A glutamine in a loop, next to a leucine, offers both hydrogen bonds and a packing surface at this site on the anaerobic ribonucleoside-triphosphate reductase activating protein from Gammaproteobacteria. The binder is a nanobody, numbered sequentially rather than by an antibody scheme. All structures and binding effects are computed, not measured, and may be mistaken.

Target: MFNYLTPQVVLQEVPGEVSLLFTITGCALKCEGCHSPEIHDPNYGQPLTEADYIKWLDKYQALISCVVFFGGEWQSDQLIICLSIAKKRGLKTCLYTGKDKLSKPILAQLDYVKYGRWQPKLGGLDKATTNQRFVNVHTGELLNAKFQTH

Starting nanobody, the initial running best: QVQLVESGGGLVQPGGSLRLSCAASGFDIDDVPMNWVRQPPGKGLEWVSAIDPALDLTYYADSVEGRFTIIRDNDKKMVYLQMTSLKTEDTAVYYCARVEGVPRGALLENFRPEGQGTQVTVSS

## Candidate 1

Problem: Binder F111, in CDR3, rests against target L11 and makes a backbone hydrogen bond to target Q12. Does F111->Y compromise recognition of the target?

Solution: Yes, predicted recognition is compromised. No reliable pose emerges, but the added hydroxyl may suit a nonpolar contact poorly.

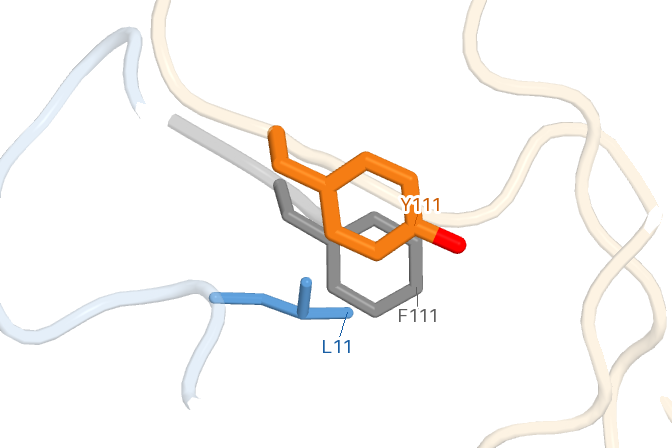
F111->Y beside target L11, with the old side chain gray, the new one orange and the target blue. Here and below, any dashes link polar atoms that lie close in one sampled model; only those that persist from model to model count as bonds in the text.

## Candidate 2

Problem: Binder D52, in CDR2, grazes target A62, while binder Y59 lies against target Y60 and L63. Does D52->I + Y59->K leave binding intact?

Solution: No, it greatly impairs predicted binding. The pose is uncertain. Lost aromatic packing is a plausible cause, though neither substitution is tested alone.

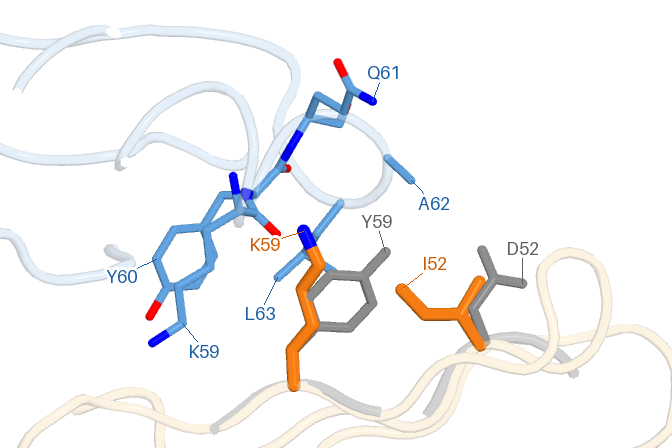
D52->I + Y59->K laid onto the earlier pose, near target Y60, A62 and L63.

## Candidate 3

Problem: In CDR3, A106 has no lasting target contact, and N110 hydrogen-bonds to the backbone of target K146. Would you keep the A106->K + N110->R variant or drop it?

Solution: Keep it; predicted binding improves, making this the running best. K106 finds no steady partner, while R110 lies against target Q12 and F147. Arginine's reach may help, but the credit belongs to the pair.

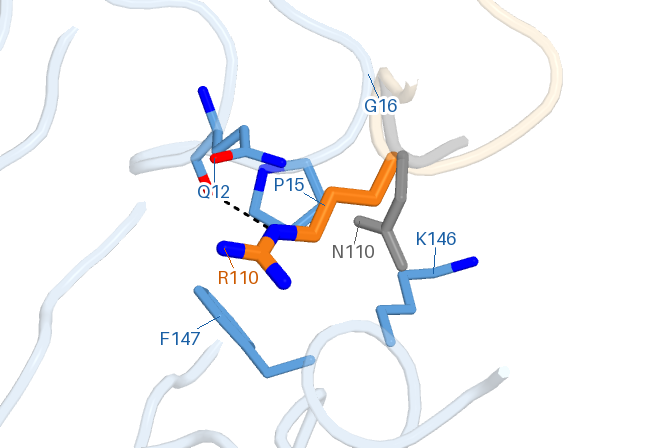
N110->R near target Q12, K146 and F147.

## Candidate 4

Problem: Binder R104 has no steady target partner, and F111 meets target L11 and Q12. Is complex formation favoured or disfavoured by R104->Y + F111->L?

Solution: Strongly disfavoured, the prediction says. No dependable pose results. Losing the phenyl ring may matter, though the two effects cannot be separated.

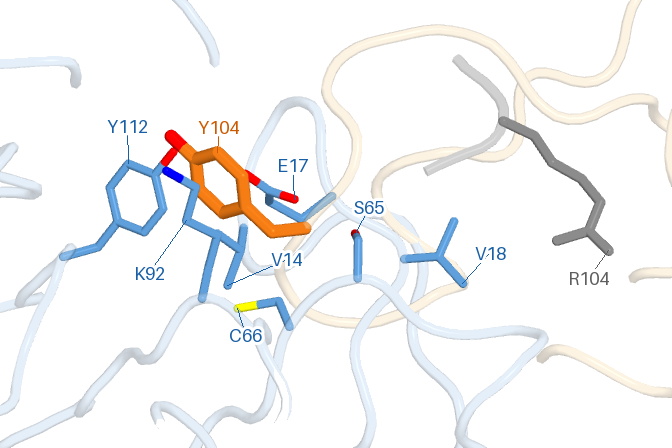
R104->Y laid onto the earlier pose, near target E17, V18 and S65.

## Candidate 5

Problem: V99, at the start of CDR3, touches target L11, while binder R104 has no firm contact. Does V99->N + R104->Q compromise recognition?

Solution: Yes, modelled recognition suffers. The pose shifts, N99 only brushes target V18, and binder L107 leaves target G16. A polar amide probably suits this greasy patch poorly, though Q104 may contribute.

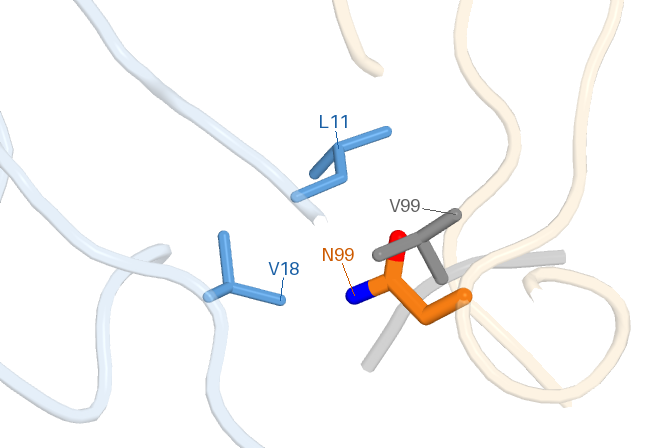
V99->N beside target L11 and V18.

## Candidate 6

Problem: Binder E109 now only skims target G16. Does E109->G leave binding intact?

Solution: Yes, and it improves predicted binding, so it joins the running best. G109 forms a main-chain hydrogen bond with the backbone of target G16. Glycine's flexibility probably lets the two loops approach.

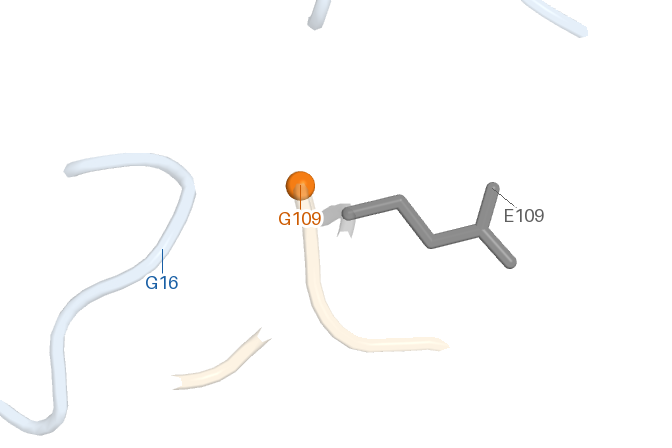
E109->G beside target G16.

## Candidate 7

Problem: Binder K106 now forms a salt bridge with target E17, and R110 lies against target Q12 and F147, hydrogen-bonding to their backbones. Would you keep K106->A + R110->N or drop it?

Solution: Drop it; predicted binding suffers badly. A106 loses the bridge, and N110 bonds to target Q12 and the K146 backbone. The shifted pose gains contacts elsewhere but loses the G109 bond and binder L45's packing against target Q12. Together, the charged residues may position CDR3.

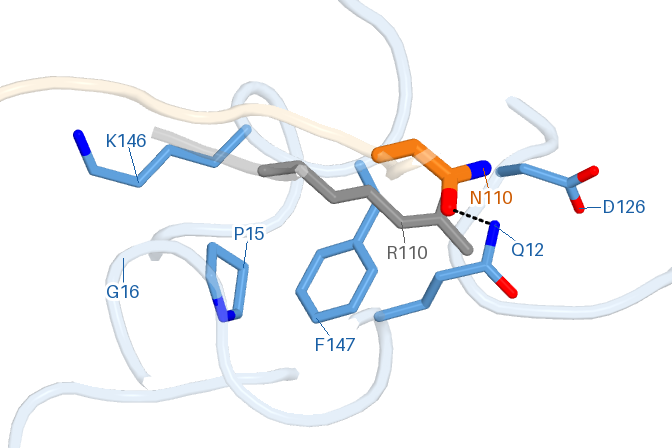
R110->N near target Q12, K146 and F147.

## Candidate 8

Problem: R112, late in CDR3, leans on target H150. Is complex formation favoured or disfavoured by R112->E?

Solution: Disfavoured in the model. E112 merely grazes target T149. Either the lost packing or the new negative charge could be responsible.

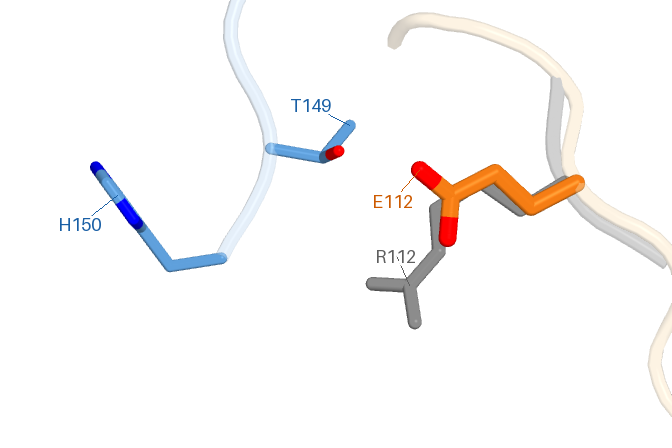
R112->E near target T149 and H150.

## Candidate 9

Problem: Binder V99 nestles against target L11 and V18. Does V99->A compromise recognition?

Solution: Yes, predicted recognition is severely compromised. A99 scarcely reaches V18, and a new hydrogen bond from binder R104 to the target R89 backbone does not compensate. Alanine seems too small for this hydrophobic patch.

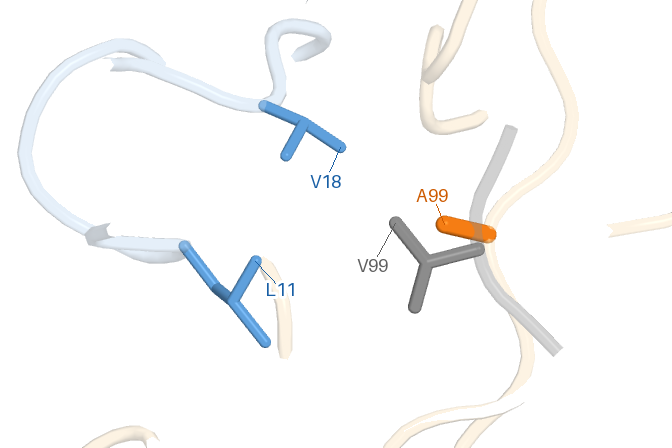
V99->A beside target L11 and V18.

## Candidate 10

Problem: Binder D52 makes only glancing contact with target A62. Does D52->L leave binding intact?

Solution: Yes, and computed binding improves, so L52 enters the running best. It packs against A62, whose methyl group likely prefers a hydrocarbon neighbour to a carboxylate. This casts suspicion on Y59->K in candidate 2, although isoleucine need not behave like leucine.

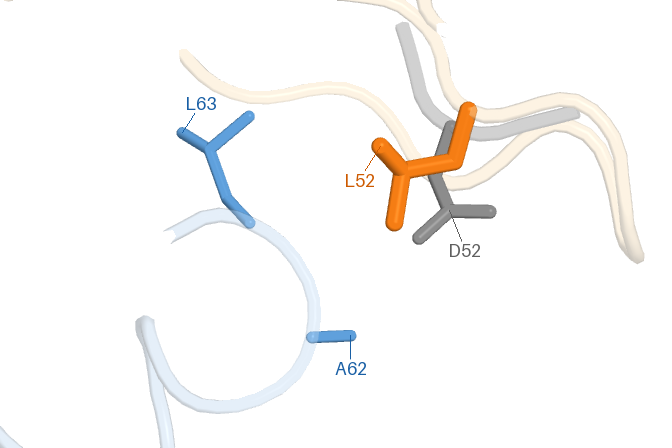
D52->L beside target A62 and L63.

## Candidate 11

Problem: Binder R112 still rests on target H150. Would you keep the R112->S variant or drop it?

Solution: Either way; predicted binding hardly shifts, and the running best retains arginine. S112 has no stable target contact. The H150 packing thus looks dispensable, pointing to charge as glutamate's likelier drawback.

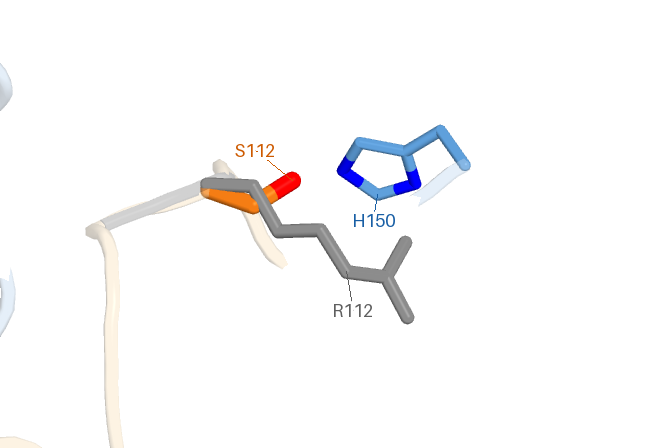
R112->S beside target H150.

## Candidate 12

Problem: Binder R110 lies against target Q12 and F147 and hydrogen-bonds to the Q12 backbone. Is complex formation favoured or disfavoured by R110->K?

Solution: Disfavoured, as modelled. In a shifted pose, K110 touches Q12 and pairs backbones with target K146, but loses the Q12 bond and F147 contact. Arginine's flat guanidinium apparently supplies more than charge.

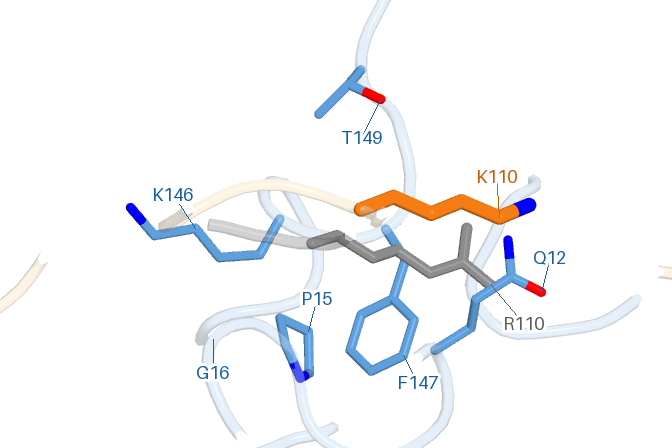
R110->K near target Q12, K146 and F147.

## Candidate 13

Problem: Binder V99 now lightly touches target L11 and V18, and G109 bonds to target G16. Does V99->L + G109->K compromise recognition?

Solution: Yes, computed recognition falls sharply. The pose moves, L99 just brushes V18, K109 loses the G16 bond, and binder R112 leaves target H150. Extra bulk at either position may displace the loop.

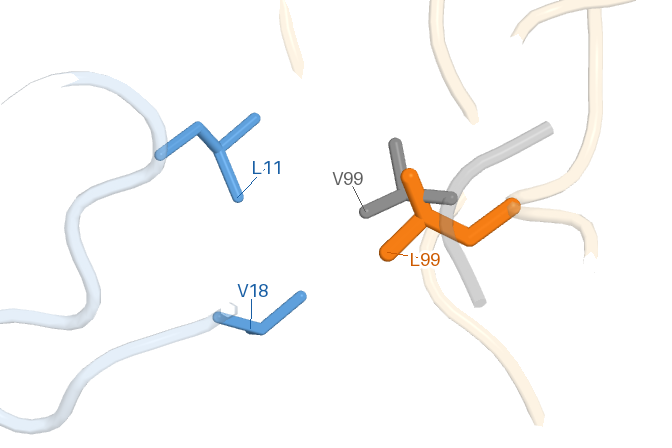
V99->L beside target L11 and V18.

## Candidate 14

Problem: G101, in CDR3, has no persistent target contact. Does G101->L leave binding intact?

Solution: No, it impairs predicted binding. Yet L101 packs against target V18, and binder R110 gains a bond to the target F147 backbone. These contacts do not explain the loss; perhaps the loop needs glycine's flexibility.

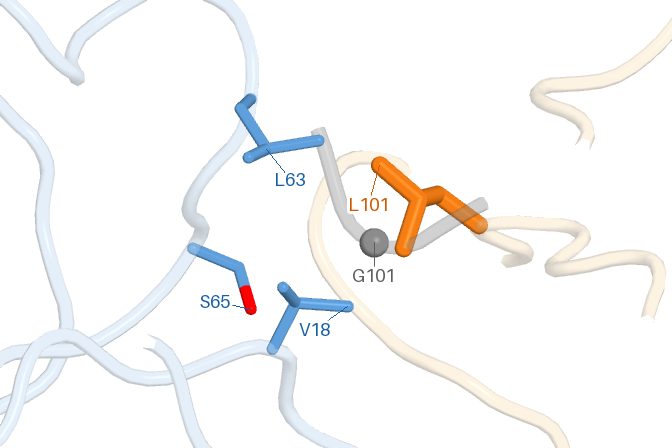
G101->L near target V18, L63 and S65.

## Candidate 15

Problem: Binder F111 still covers target L11, with its backbone bonded to target Q12. Would you keep the F111->V variant or drop it?

Solution: Drop it; expected binding suffers greatly. V111 holds no steady contact and the pose shifts. Binder L52 gains target L63, but binder L45, L107 and R112 lose their packing. Valine is probably a poor match for the space the ring fills.

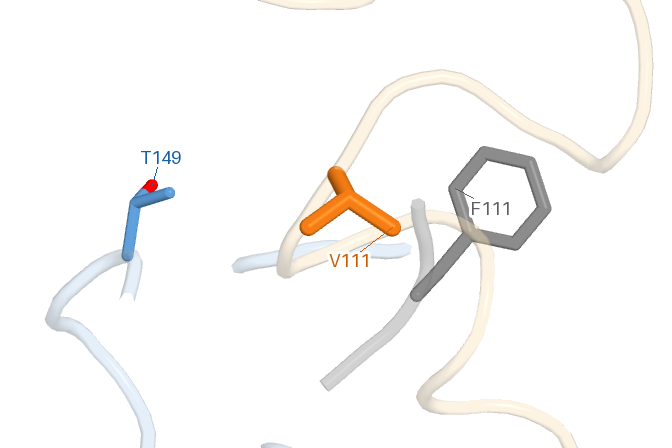
F111->V with the old binder laid onto the new pose, near target T149.

## What the target wants

The overall best is candidate 10, carrying D52->L + A106->K + E109->G + N110->R. It is predicted to bind far better than the start, with a confidently modelled interface.

Final nanobody: QVQLVESGGGLVQPGGSLRLSCAASGFDIDDVPMNWVRQPPGKGLEWVSAILPALDLTYYADSVEGRFTIIRDNDKKMVYLQMTSLKTEDTAVYYCARVEGVPRGKLLGRFRPEGQGTQVTVSS

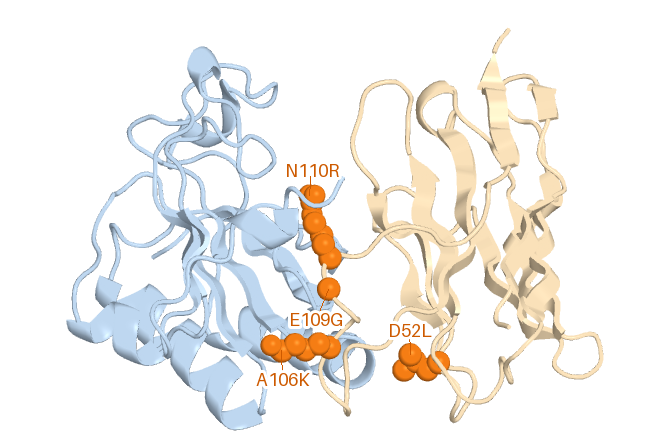
The final complex, with the target pale blue, the binder pale orange and the changed side chains as orange spheres.

The predictions favour a CDR3 fitted around target L11, Q12 and G16. That means phenylalanine at binder 111 against L11, glycine at 109 for the backbone bond to G16, and arginine at 110 against target Q12 and F147. Valine suits binder 99, beside target L11 and V18. Binder K106 is supported only in combination with R110.

They also favour nonpolar cover for the target helix, with binder L52 on A62 and binder Y59 on Y60 and L63. Binder W47 and A50 also meet L63, and L45 meets target Q12, though these remain untested.

The models argue against shrinking binder 99, replacing F111 even with tyrosine, swapping R110 for lysine, or placing leucine at 101 or glutamate at 112. Paired substitutions also suggest avoiding lysine at 59 or 109, and asparagine or leucine at 99.